# Reading a minibinder's interface with CheD

The starting design is a 64-residue helical minibinder, modelled with its second and third helices against a bacterial target, the probable chemoreceptor glutamine deamidase CheD. All structures and binding outcomes here are computed, not measured.

Target sequence: MKSQEALNISIETKKKVIVEVADMKISNDTNVILMTLALGSCVGLAVYDPVVKVGGMIHYMLPLSAKNIEKSHINPYMFGDTGIPILFRRLYDAGAKKENMRVVMAGGASVLKGVSSDIGNQNITIARRLLWKNQIIICKEDVGGDIPRTLYLDIESGKTWFSHNGTVFEL

Starting design: MSQELRDMIREAKREMRGFNDEARRKVSEMFRIFIEHYEDAGDDENAKAELLHEMRSILEVFGQ

Backbone model:
Amino acid sequence: MKSQEALNISIETKKKVIVEVADMKISNDTNVILMTLALGSCVGLAVYDPVVKVGGMIHYMLPLSAKNIEKSHINPYMFGDTGIPILFRRLYDAGAKKENMRVVMAGGASVLKGVSSDIGNQNITIARRLLWKNQIIICKEDVGGDIPRTLYLDIESGKTWFSHNGTVFEL
Amino acid sequence: MSQELRDMIREAKREMRGFNDEARRKVSEMFRIFIEHYEDAGDDENAKAELLHEMRSILEVFGQ
């Protein structure tokens, strides 16, 4: 196991590429860490093919695209049902293969005190449903609960982790 | 439109004056979608509160 000091040094020397809310990014640059912040009820998926060292990350906010999907396709990454298929297509176009992929999910929390919401749960559910229908297993999850999370993917190693209040949790 | 949503929109317009054009465009597009979902939520006050929270989070992320 690497020490916390060695992990911190690796993070400090690599380029952090932010996946904004309602956005998606692909990378094969081994000097890149993909990261996405503020996963409250939103869900982040990190996907990695270790054979070709290609990774991708999406941060979607709502489970299902509203009415007339064609009219809303300008930003498909707002929605799990439209953004997740595009993430995988872009990974395949970059040389990734379904049998090699490692999928990690984080988010889907209910972070408001005294408020219980279906949005986080629905965001988790759409990812599970779409991946299950396509015979893709989610290797690791840290979802639900009441904490916000920042999700990371190191393109060199394929390691995933999340942070909350300065504490790192390996996935 | 509820007073909570109206207040959120007013605050967003104020904060967005400090955004660059690309950020303002992106946030405005996301807000349009969230406002639609808020109105579609009807009497589901928990969903509405969560939607307002996410709109506020969008402002925080794009504001810094």

On binder helix 2, K26 forms a salt bridge with target E20, while M30, I33, F34 and H37 cover a hydrophobic patch made of target V21, M61, L62, M78 and F79. Helix 3 lies against target V111, L112, V115, S117 and I119, and its E54 hydrogen-bonds to target S41.

Each design is built from, and compared with, the best so far, called the reference. Mutations always refer to the binder.

## E22→R

What happens when a helix 2 glutamate becomes arginine?

Result: The design comes out far ahead in the prediction. E22 has no stable partner, whereas R22 forms a salt bridge with target E20, so charge complementarity is the likely reason. Binder K26 also gains a hydrogen bond to the backbone of target V21 and contact with target A22. R22 is carried forward.

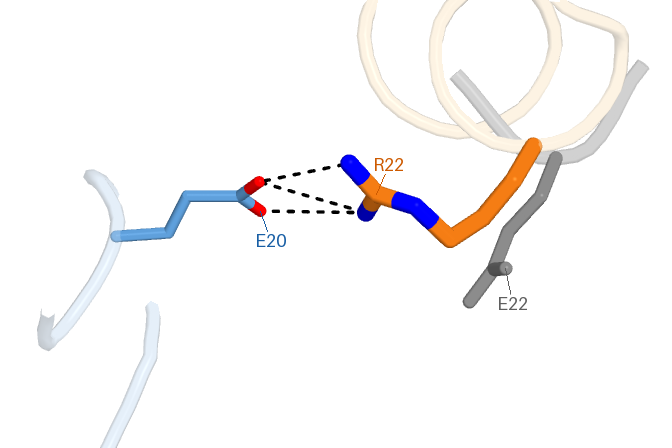
E22→R, with the old side chain gray, the new one orange and target E20 blue. Throughout, dashed lines are the polar contacts of just the one model drawn; the description keeps to bonds found in a majority of the models.

## F34→Y + A49→I

How does a hydroxyl at 34 fare alongside a larger side chain at 49?

Result: The pair scores far below the reference and is dropped. F34 rests on target M61 and M78, and A49 grazes target L112, but the mutant cannot be placed reliably. Burying a hydroxyl among methionines may be costly, though either mutation could be responsible.

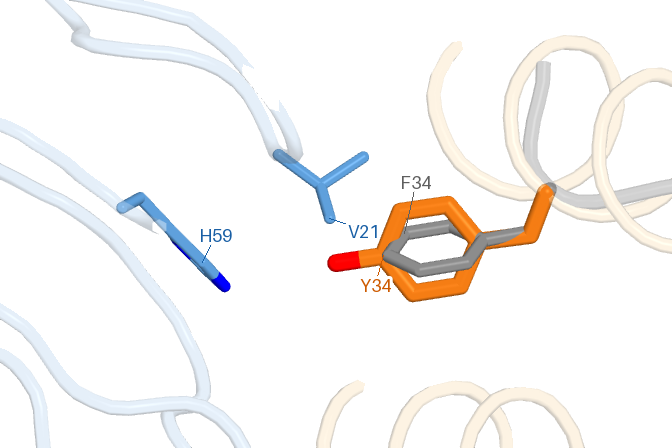
F34→Y with target V21 and H59, the old binder overlaid on the new pose.

## E36→Y

What if an aromatic ring replaces this helix 2 acid?

Result: The design falls far behind, and E36 stays. The glutamate only brushes target N68 and I69, yet with tyrosine the binder's position becomes uncertain. Such light contacts do not explain the drop.

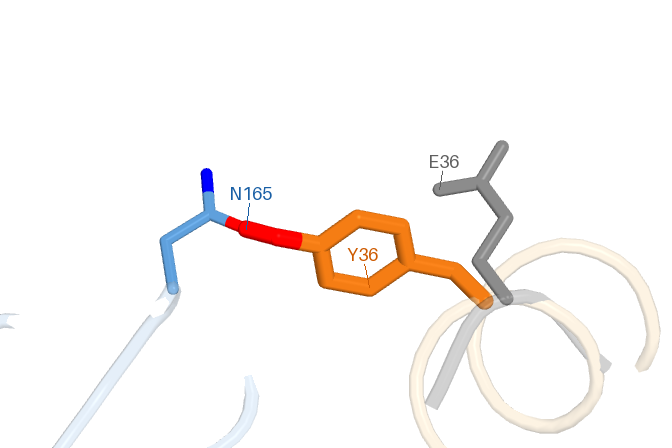
E36→Y with target N165, the old binder overlaid on the new pose.

## E29→L + F34→L

What do two leucines do on helix 2?

Result: This design scores far above the reference and replaces it. Position 29 trades a hydrogen bond to the backbone of target N75 for packing against target K71 and I74. L34 keeps phenylalanine's partners, target M61 and M78, and adds target L62, while binder H37 gains a hydrogen bond to target N68. A closer nonpolar fit is plausible, but the credit belongs to the pair.

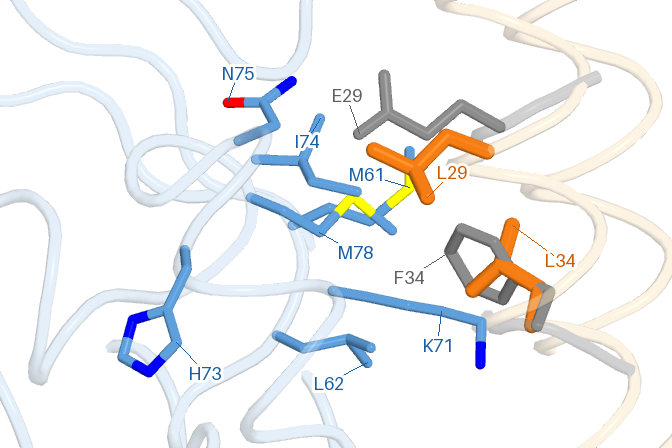
E29→L + F34→L among target M61, L62, K71, I74, N75 and M78.

## I33→E

How does a negative charge fare at position 33?

Result: It comes out far behind, so the reference stands. I33 touches target N68, K71, M78 and F79; glutamate keeps only M78 and F79, and binder H37 loses its bond to target N68. A carboxylate probably pays heavily for shedding water on this hydrophobic patch.

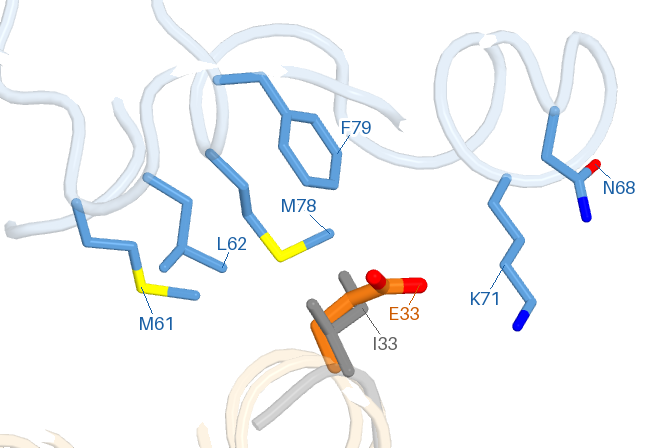
I33→E among target N68, K71, M78 and F79.

## K26→D

What follows from reversing the charge at 26?

Result: The prediction puts the design far behind, and K26 is kept. Lysine pairs with target E20 and hydrogen-bonds to the backbone of target V21 and A22. With aspartate, no dependable binding arrangement emerges. The short acid probably cannot replace those bonds and may repel target E20.

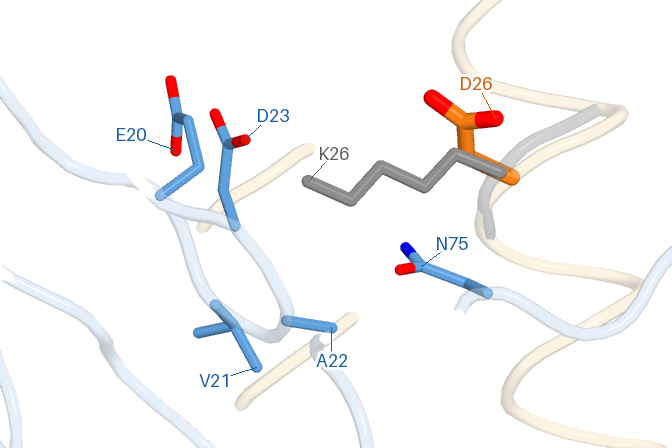
K26→D with target E20, V21, A22 and D23.

## I33→M + S57→W

What about a flexible methionine on helix 2 with a tryptophan on helix 3?

Result: The design scores below the reference, and neither mutation is kept. M33 holds on to target K71, M78 and F79 but loses N68. Where S57 skims target A38, W57 packs against it and bonds to its backbone. Elsewhere, binder L29, L34 and H37 lose contacts with target K71, M61 and N68, respectively, which may outweigh the new interactions.

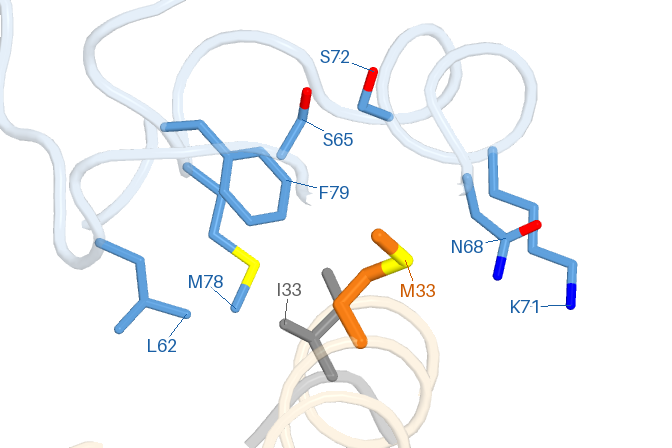
I33→M among target N68, K71, M78 and F79.

## A49→W

What happens when this small helix 3 residue becomes tryptophan?

Result: The design lands far behind, leaving A49 in place. Tryptophan, like alanine, hardly reaches target L112, and binder E50 loses a hydrogen bond to target S117. The bulk seems to disturb a neighbour without adding useful packing.

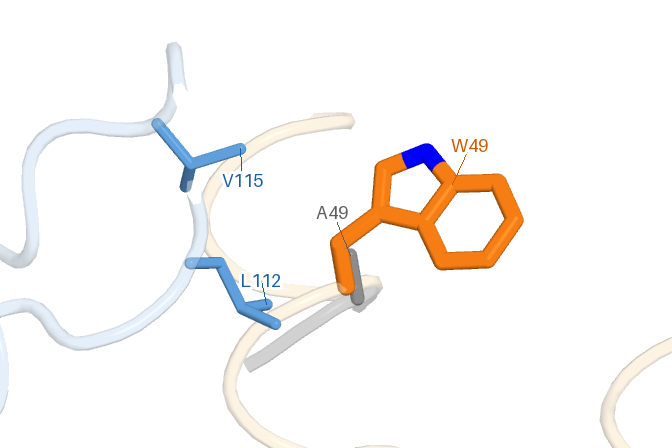
A49→W beside target L112 and V115.

## N46→F

How does phenylalanine compare with asparagine early in helix 3?

Result: It scores far below, and N46 remains. Both side chains lie against target V115, so the ring finds no new partner. Farther away, binder L34 loses target M78 and binder E54 loses target M61, suggesting that the whole binder sits a little differently.

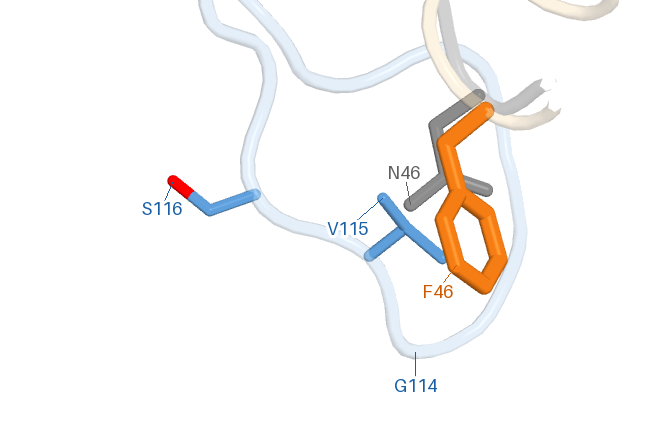
N46→F beside target G114, V115 and S116.

## H53→M

What if methionine takes the place of this helix 3 histidine?

Result: The design comes out far behind and is set aside. H53 contacts both V111 and L112 in a target loop, while M53 reaches only L112. Binder L34 also loses target L62. A flexible chain may fit the loop less well than a flat ring.

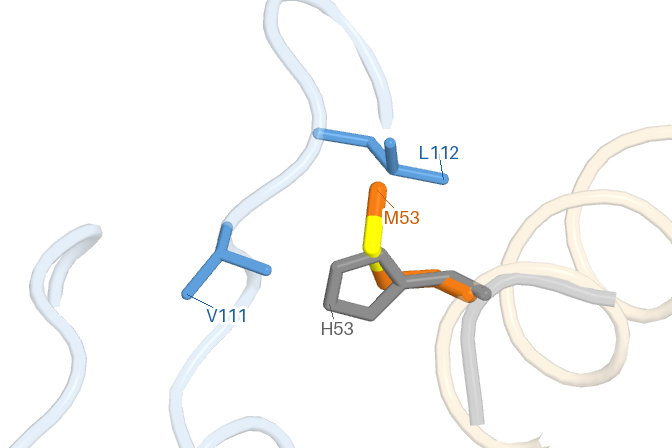
H53→M beside target V111 and L112.

## H53→L

How does branched leucine fare at the same position?

Result: It too scores far below the reference, so H53 stays. Leucine retains target V111 and L112, but binder L34 and E54 lose their packing on target M78 and M61, respectively. Reaching the loop is apparently not enough; histidine's shape or polarity may matter.

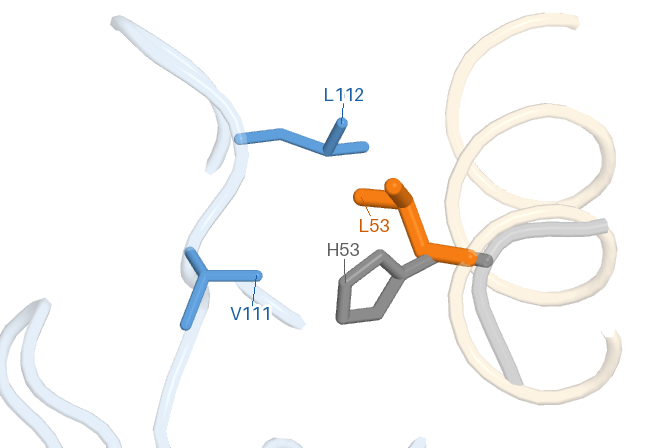
H53→L beside target V111 and L112.

## I33→F + A49→Y

What comes of adding an aromatic ring to each contacting helix?

Result: The pair falls far behind in the prediction and is discarded. In the reference, I33 nestles among target N68, K71, M78 and F79, and A49 just reaches target L112. The mutant has no trustworthy placement. Crowding is possible at either site, and the drop is consistent with A49→W alone.

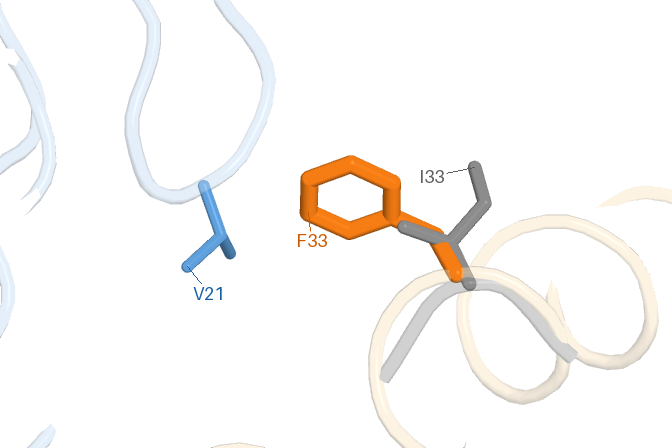
I33→F with target V21, the old binder overlaid on the new pose.

## R22→H + E36→N

What if two charged residues become polar and largely neutral?

Result: The design scores far below the reference, which keeps both charges. The salt bridge from R22 to target E20 becomes a hydrogen bond. E36 bonds to target N68 in this reference, whereas N36 scarcely touches it, and binder R32 now sits near the like-charged target K71. Poorer charge pairing at either site could account for the loss.

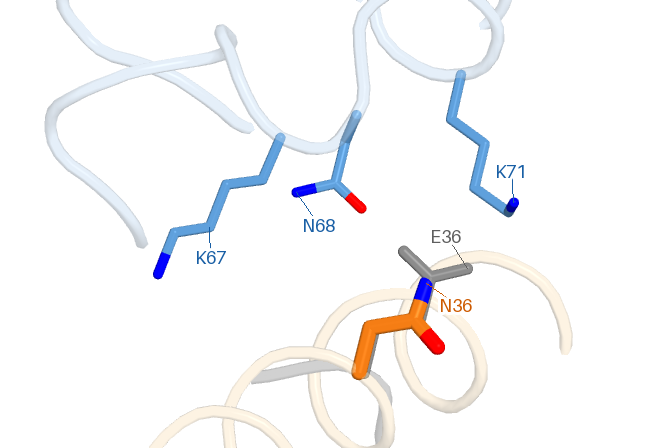
E36→N with target K67, N68 and K71.

## K26→Y + R32→E

How does helix 2 respond to exchanging two positive residues for a ring and an acid?

Result: The design comes out far behind and is not kept. Its position on CheD is uncertain. K26 engages target E20 and the nearby backbone, while R32 only grazes target K71. Losing lysine is the likelier cause, given K26→D, but this design does not separate the two.

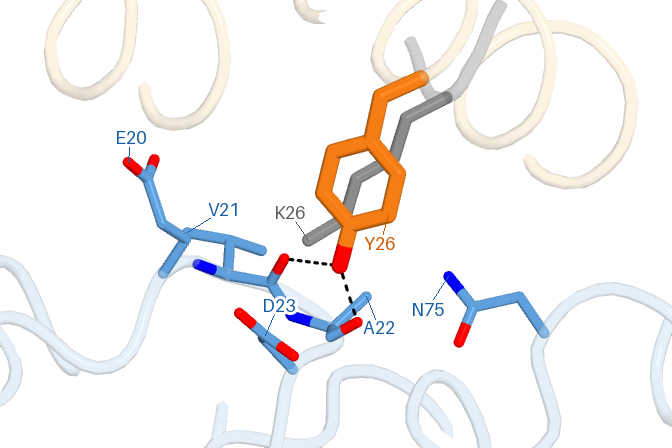
K26→Y with target E20, V21, A22 and D23.

## M30→N

What does a short amide do in place of methionine?

Result: It scores far below the reference, and M30 is retained. Methionine lies against target A22 and M78; with asparagine, the binder cannot be confidently positioned. The shorter, polar side chain probably leaves this nonpolar surface poorly covered.

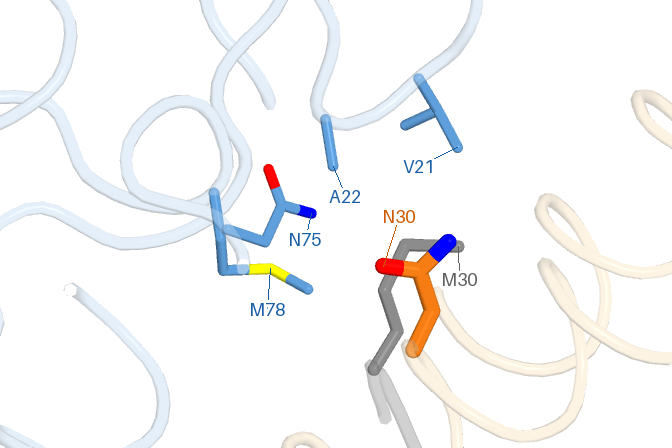
M30→N with target V21, A22, N75 and M78.

## A47→L

What happens when alanine 47 on helix 3 grows into leucine?

Result: The design comes out ahead and becomes the reference. A47 makes no lasting contact, but L47 reaches target I119, plausibly extending the hydrophobic interface. Binder E50 also gains a hydrogen bond to the backbone of target D118, and binder H37 meets target K67.

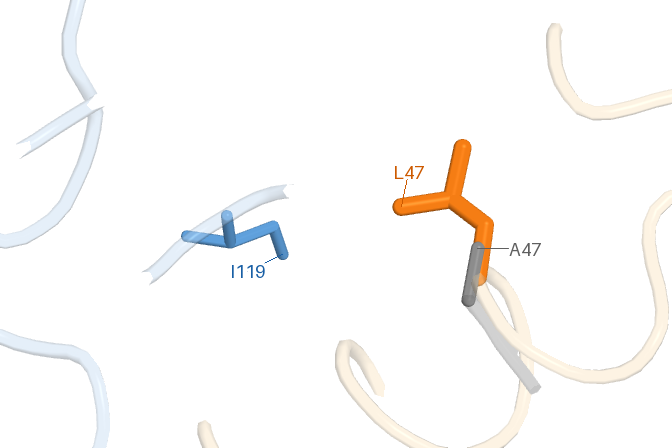
A47→L beside target I119.

## I33→V + E54→L

How does trimming position 33 combine with removing the charge at 54?

Result: The pair scores above the reference, and both mutations are kept. V33 retains isoleucine's partners and adds target M61, while binder M30 gains target V21 and M61. L54 gives up glutamate's hydrogen bond to target S41 and its packing on target M61 and I119, leaving only glancing contacts. Helix 2 may settle closer, or removing a partly buried charge may help; neither mutation is tested alone.

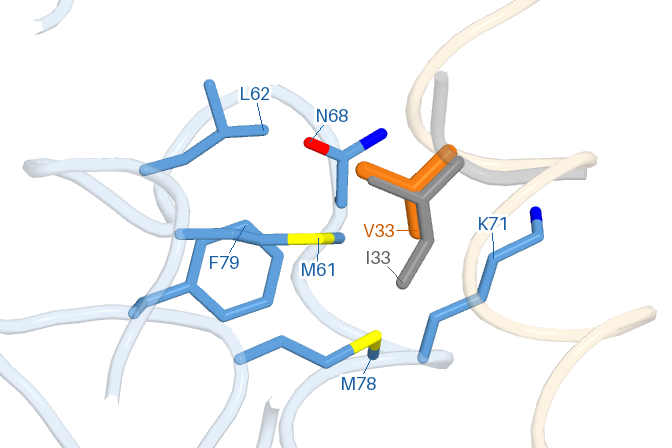
I33→V among target M61, N68, K71, M78 and F79.

## What CheD wants from a binder

The best design in the series carries E22→R + E29→L + I33→V + F34→L + A47→L + E54→L and comes out far ahead of the start in the prediction, with a confidently modelled interface.

Final design: MSQELRDMIREAKREMRGFNDRARRKVSLMFRVLIEHYEDAGDDENLKAELLHLMRSILEVFGQ

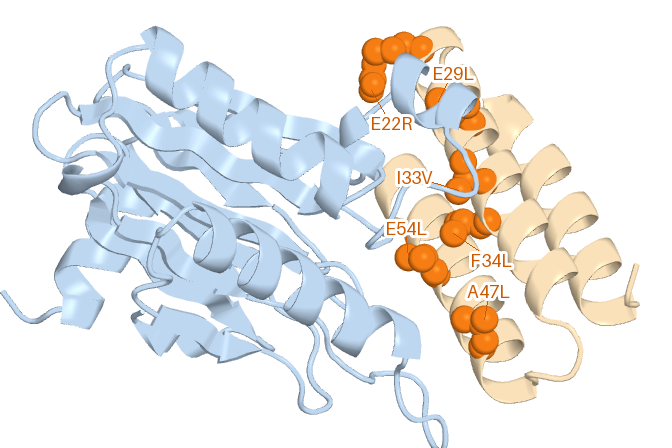
The final complex, with CheD pale blue, the binder pale orange and side chains that differ from the start as orange spheres.

The predictions favor a nonpolar stripe on helix 2 with polar residues at both ends. Binder L29, M30, V33 and L34 cover the patch around target M61, L62, M78 and F79, although the mutations kept at 29, 33 and 34, like that at 54, are supported only in pairs. At one end, long positive side chains at 22 and 26 pair with target E20. At the other, binder E36 and H37 bond to target N68, and binder E36 and D40 form salt bridges with target K71 and K67, respectively.

On helix 3, they favor asparagine at 46 against target V115, leucine at 47 joining L51 on target I119, and histidine at 53 against target V111 and L112. Binder E50 adds hydrogen bonds to target S117 and the backbone just beyond it.

They argue against removing the positive charge at 26, placing a short amide at 30 or an acid at 33, introducing aromatic bulk at 36, 46 or 49, and exchanging H53 for methionine or leucine.